# Mutating a minibinder against a Bacillota 30 kDa subunit domain protein

The starting design is a 71-residue minibinder that lays its strands and first helix against the target, an NADH:ubiquinone oxidoreductase 30kDa subunit domain-containing protein from Bacillota. Every structure and outcome here is a computed prediction, not a laboratory measurement.

Target: MAYQSEIRKVTKGEFFPAIVDMKAKDWRLVQICAVSVEGGYEMSYSFCKDYEMVTLRLDVEMDEEVASITQIYPCAFLQENEAAELFGVKITNIQTDYHDRLYRIDETAPFKKKE

Starting design: MKYRIEFRESVIDDLKRMYGDNVKIRRESPDDEILVYIKEDGNTQIYVFKNGSLIYRASIRDGIVIFSYRF

A model of the two together, with the target as the first chain:
């Protein structure tokens, strides 16, 4: 059985309220994915409930700060640390923050887009 | 060429402390794959490392891969 999927693009101002709404409606966090694009990142926060998936998609500029969702979804800490460490996304206030020491890596922010 | 990307040992220790028996680590031959499974609330996160590099993550619920991401 496959889950039904929807992508909802949100602005920075809509982002945290949307996360709170997902929690209030008992959606479960599935994954956080960062994709490097020109000038920044496409951040995707995927949630599931019953047989549905919703992805909140947020465009983030290079060096723009994004608030951690770990206050609402504590399990987000691993994939937020990963995004920060591997992609260079500036995520603030992660409740369990490894300070770019989640992984043993050869190169700082190896998936950050280079100019 | 892939970058070396492996969980630090202290992170593995933290995960084992946080999740107990809901964290499992398997080594798969012959490709020297390492799979780290983290189960929480009916969802299983899988981190797959090959030759010391993270290559993808997946989420499984009710025996179904509901999401995957390749690095």
């Amino acid at each position: 059985m496959a889950y039904q999927s929807e992508i909802r693009k949100v602005t920075k101002g809509e982002f945290f309220p949307a996360i709170v709404d997902m929690k209030a409606k008992d959606w479960r966090l599935v994954q956080i994915c960062a994709v490097s694009v020109e000038g920044g990142y496409e951040m995707s926060y995927s949630f599931c409930k019953d047989y549905e998936m919703v992805t909140l998609r947020l465009d983030v500029e290079m060096d723009e700060e994004v608030a951690s969702i770990t206050q609402i979804y504590p399990c987000a800490f691993l994939q937020e640390n990963e995004a920060a460490e591997l992609f260079g996304v500036k995520i603030t206030n992660i409740q369990t923050d490894y300070h770019d020491r989640l992984y043993r890596i050869d190169e700082t922010a190896p998936f950050k887009k280079k100019e | 060429m892939k970058y070396r990307i492996e969980f630090r040992e202290s992170v593995i220790d933290d995960l084992k402390r946080m999740y107990g028996d809901n964290v499992k680590i398997r080594r798969e031959s012959p490709d020297d794959e390492i799979l780290v499974y983290i189960k929480e609330d009916g969802n299983t996160q899988i981190y797959v490392f090959k030759n010391g590099s993270l290559i993808y993550r997946a989420s499984i619920r009710d025996g179904i891969v509901i999401f995957s991401y390749r690095f």

The binder's strand 1 pairs with the target's backbone around R104, while helix 1 lies against target F77, L78 and Y98. Strands 4 to 6 cover target V30 to A34, Q79 and E82. Below, mutated residues belong to the binder and the residues they touch belong to the target.

Step 1. R4W, E6L, R8K and E40K come together. R4 rests on D106, E6 forms a salt bridge with R104, R8 hydrogen bonds to the backbone of R101 and Y103, and E40 grazes C75. The predicted effect is strongly negative. The variant has no reliable pose, so blame cannot be assigned, though disturbing strand 1 and its flanks is a plausible cause.

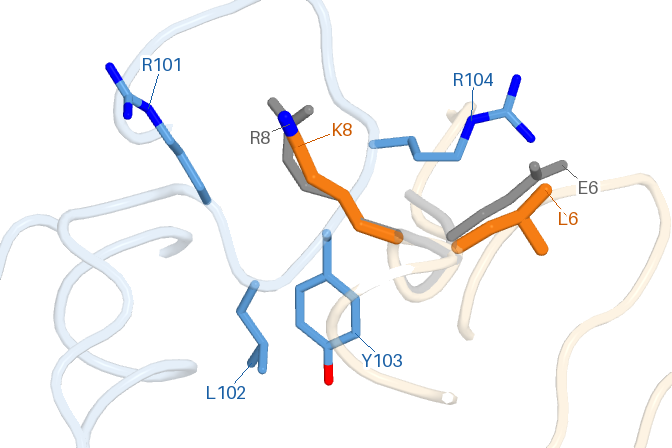
R8K and E6L beside target R101 to R104, with old side chains gray, new ones orange and target residues blue. Throughout, dashed lines are the polar contacts of just the one model drawn; the text follows the consensus of the predictions, so the two can differ.

Step 2. D13R changes a helix 1 residue with no lasting target contact, and N43F a strand 4 residue that brushes R28 to V30 and C48. The pair is predicted to be beneficial and is carried forward. R13 stays free, while F43 packs against R28 and C48, and binder R61 gains a bond to the D50 backbone. The added nonpolar contact may explain the gain.

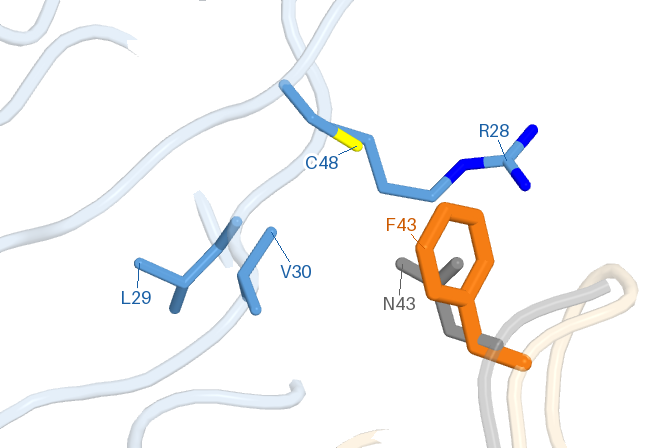
N43F with target R28, L29, V30 and C48.

Step 3. I5V shortens a strand 1 residue nestled among L86, Y103, I105 and F111. R61L replaces a strand 5 arginine bonded to target Y3 and the D50 backbone. Together they are predicted to be strongly deleterious. V5 no longer reaches F111 and L61 makes neither bond, and either loss could matter.

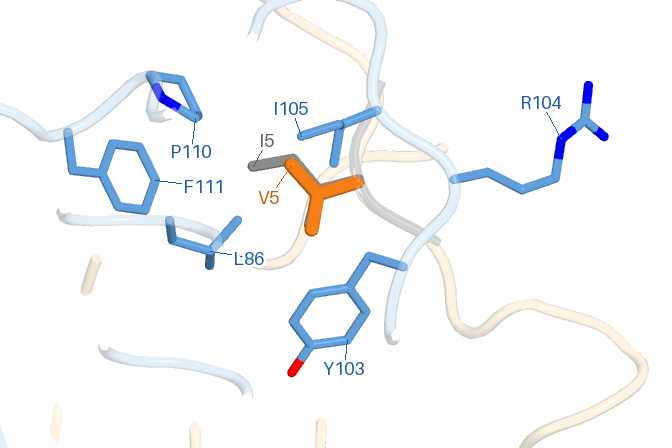
I5V among target L86, Y103, I105 and F111.

Step 4. L15N alters the helix 1 contact with L78, and F49L the strand 4 contact with Y103. The predicted effect is strongly negative, with no dependable pose. A polar amide and a smaller side chain probably cover these hydrophobic spots poorly.

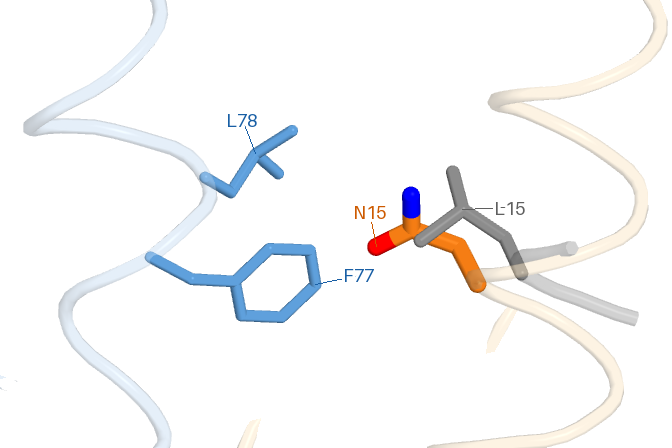
L15N beside target F77 and L78.

Step 5. R4K changes a loop residue that now only skims R104 to D106. F67A removes a strand 6 ring lying on V30, Q31, C33, S46 and M53. The predicted effect is positive, and both mutations join the best design so far. A67 touches only Q31, but K4 pairs its backbone with D106, binder Q45 bonds to Q79, and binder Y69 reaches F87. Removing bulk may let the surrounding interface settle.

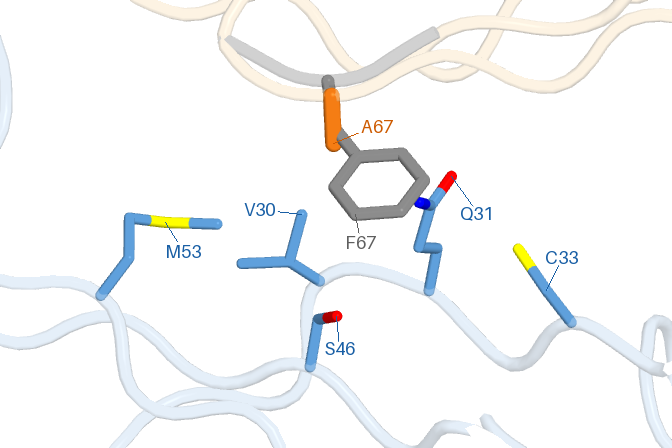
F67A with target V30, Q31, C33, S46 and M53.

Step 6. This step combines D14T, E40D, F43I and R61Y. D14 hydrogen bonds to Y98, the E40 backbone bonds to R28, F43 lies on R28 and C48, and R61 holds target Y3 and D50. The set is predicted to be deleterious. I43 packs on R28 and V30, and Y61 bonds to R28, but the earlier hydrogen bonds from positions 14, 40 and 61 vanish, which may outweigh those additions.

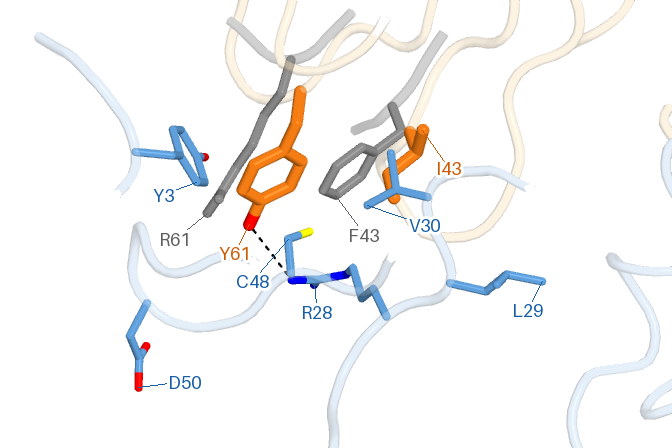
F43I and R61Y near target Y3, R28, V30, C48 and D50.

Step 7. R57F replaces a strand 5 arginine that bonds to Q79 and the I32 backbone and forms a salt bridge with E82. F71V trims the terminal residue, which rests on E82, L86, F87 and F111. The predicted effect is strongly negative, and the model cannot place the binder with confidence. Phenylalanine cannot supply arginine's polar bonds, and valine likely covers less of the hydrophobic patch.

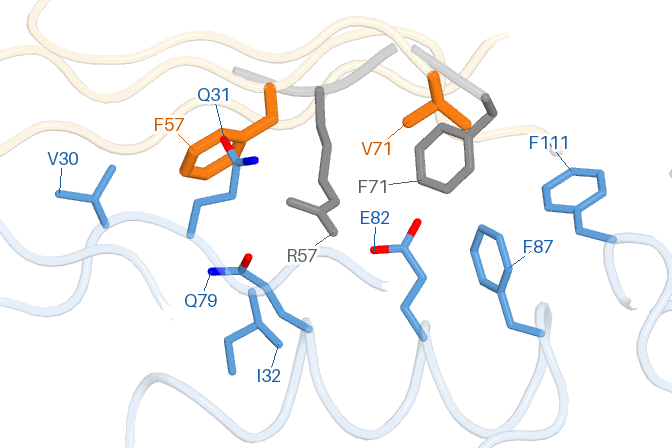
R57F and F71V with target I32, Q79, E82, F87 and F111.

Step 8. V11Q changes a helix 1 residue packed against Y98 and L102, and R61W replaces the arginine bonded to target Y3 and D50. These are predicted to be strongly deleterious. Q11 bonds to the R101 and L102 backbone, and W61 lies on target Y3, C48 and M53. However, the R61 bonds disappear and binder K4 and R8 lose contacts, suggesting that the new interactions come at the expense of the existing fit.

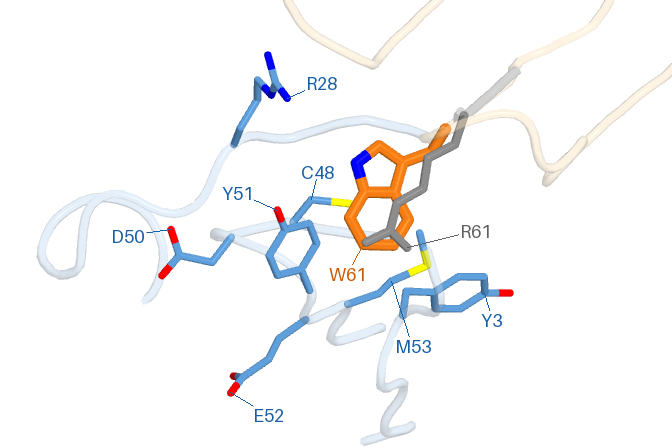
R61W near target Y3, C48, D50 and M53, with the old binder laid onto the new pose.

Step 9. E6L and R8V replace the glutamate bridging to R104 and the arginine bonded to the R101 and Y103 backbone. The predicted effect is strongly negative, and no reliable pose emerges. As in step 1, both positions change at once, so their polar side chains appear important without either being singled out.

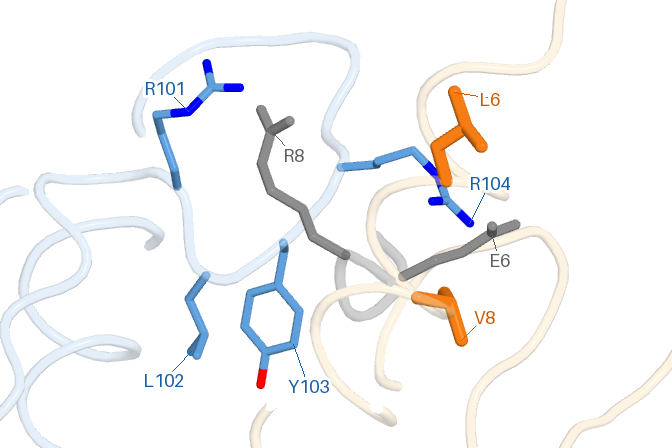
R8V and E6L beside target R101 to R104, with the variant laid onto the earlier design's pose.

Step 10. E6D and E40D shorten the glutamates that contact R104 and R28, respectively. The pair is predicted to be deleterious. D6 keeps its backbone pairing and salt bridge, and D40 even adds a salt bridge to R28, so the contacts do not explain the decline.

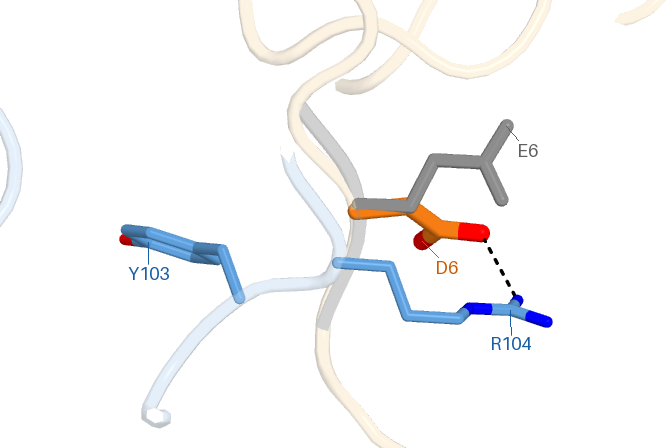
E6D beside target Y103 and R104.

Step 11. E9P changes a helix 1 residue that grazes R104, and A67F enlarges the alanine touching Q31. The predicted effect is strongly negative. F67 regains V30, S46 and M53, while several contacts gained in step 5 disappear, including binder Q45 with Q79 and binder Y69 with F87. This supports a small residue at 67, although the proline could also be responsible.

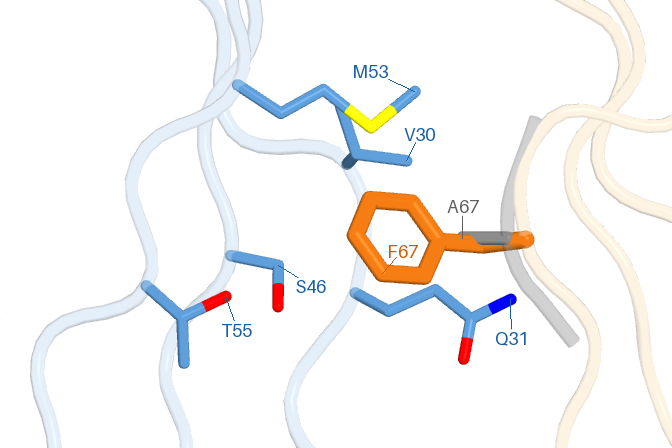
A67F with target V30, Q31, S46 and M53.

Step 12. V11Y enlarges the residue against Y98 and L102. Y69L replaces a strand 6 tyrosine that lies on C33 and F87 and bonds to the A34 backbone. The combination is predicted to be strongly deleterious, leaving the pose uncertain. Tyrosine may crowd position 11, and the leucine side chain cannot hydrogen bond.

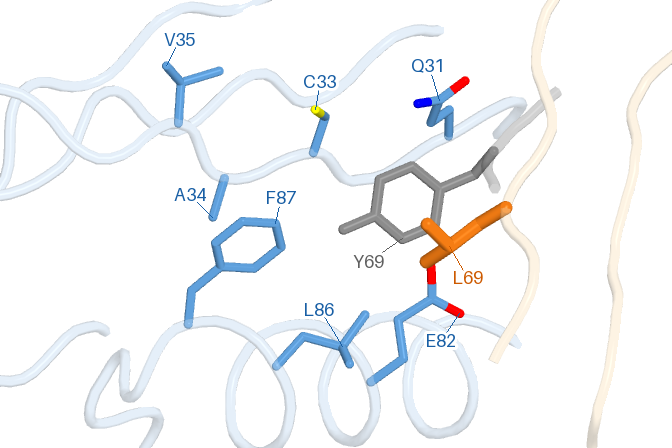
Y69L near target C33, A34 and F87.

Step 13. Q45M replaces a strand 4 glutamine bonded to Q79 and the V30 backbone, and L54F a strand 5 leucine packed against Y103. The predicted effect is strongly negative. Both new residues make only glancing contact, and binder K4 loosens from D106. Methionine probably leaves polar partners unsatisfied, and the ring may fit poorly.

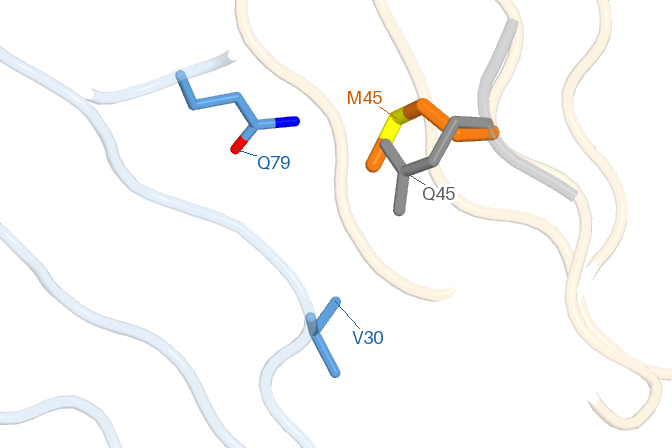
Q45M with target V30 and Q79.

Step 14. P30E, E40H, F43I and S68I come together. Binder P30 has no lasting contact, the E40 backbone bonds to R28, F43 lies on R28 and C48, and S68 brushes Q31. The set is predicted to be beneficial and becomes the best design so far. H40 packs against C75, I43 against V30 and binder R61 against C48, while E30 and I68 add little contact. The new packing may help, but F43I also appeared in step 6, so its value is unresolved.

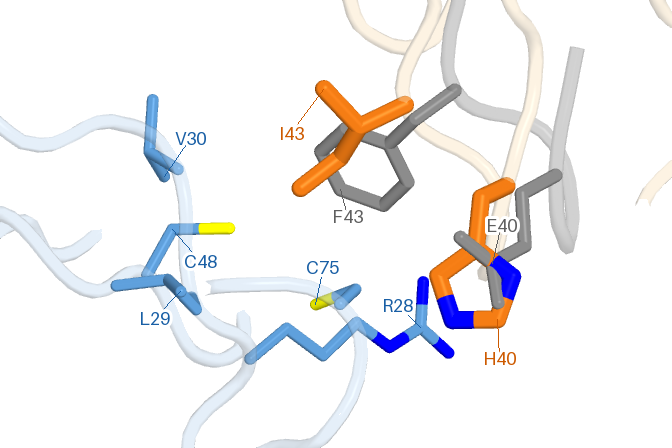
F43I and E40H with target R28, V30, C48 and C75.

Step 15. S29P changes a loop residue without a steady target contact, and Y69K the tyrosine touching C33, F87 and A34. The pair is predicted to be neutral and is not kept. K69 preserves those contacts, presumably because its long carbon chain can pack while its amine donates a hydrogen bond.

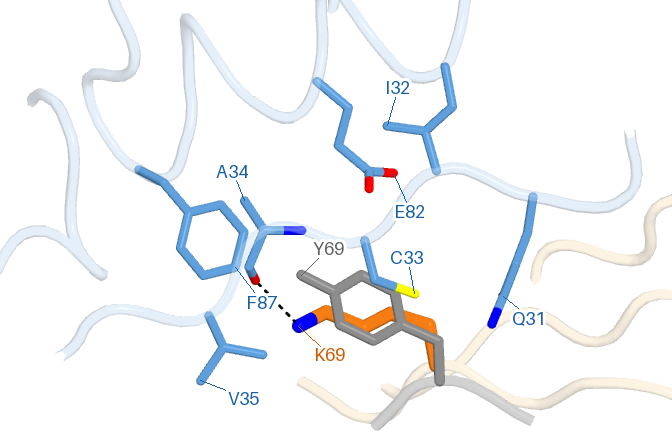
Y69K near target C33, A34 and F87.

Step 16. K4M replaces the lysine paired with D106, and R57H the arginine bonded to Q31, I32, Q79 and E82. The predicted effect is negative. M4 packs along R104 to D106 but loses the backbone pairing. H57 bonds to E82 without the salt bridge or arginine's other hydrogen bonds, probably because it is shorter and mostly uncharged.

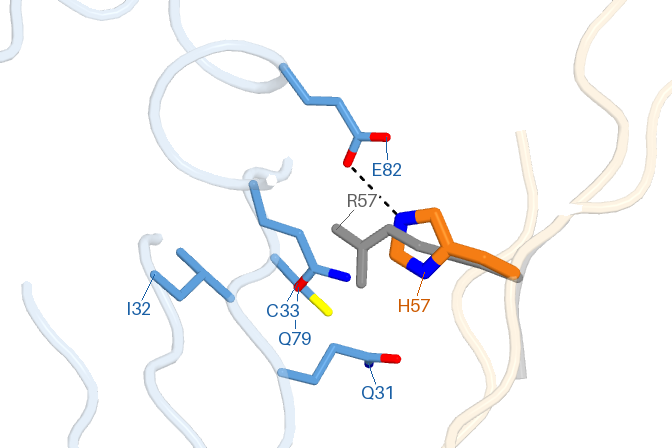
R57H with target Q31, I32, Q79 and E82.

The overall best is the design from step 14, carrying R4K, D13R, P30E, E40H, N43I, F67A and S68I. It is predicted to be far better than the start, and its interface is modelled with confidence.

Final design: MKYKIEFRESVIRDLKRMYGDNVKIRRESEDDEILVYIKHDGITQIYVFKNGSLIYRASIRDGIVIAIYRF

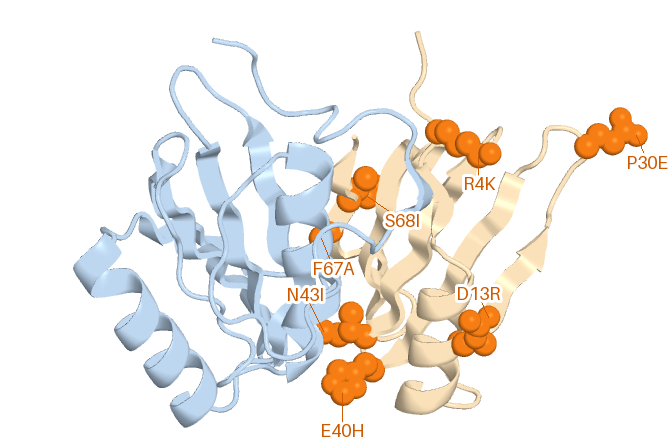
The final complex, with the target pale blue, the binder pale orange and side chains that differ from the start as orange spheres.

Because mutations came in groups, what this target wants from a binder is inferred. The predictions favor backbone pairing with target L102, R104 and D106, supported by binder K4, E6 and R8. They favor well-fitted hydrophobic side chains at binder I5, V11, L15, F49, L54 and F71, covering target L78, L86, F87, L102, Y103 and F111. Long polar side chains suit the other contacts: binder Q45 and R57 for target V30 to I32, Q79 and E82, and binder R61 for target Y3 and D50.

The predictions also favor a small residue at binder position 67, nonpolar packing at 43, and a side chain at 69 that both packs and donates a hydrogen bond, such as tyrosine or lysine. They argue against shrinking the hydrophobic anchors, adding bulk at 11 or 67, and trading the polar bonds at 6, 8, 45, 57 or 61 for nonpolar contact.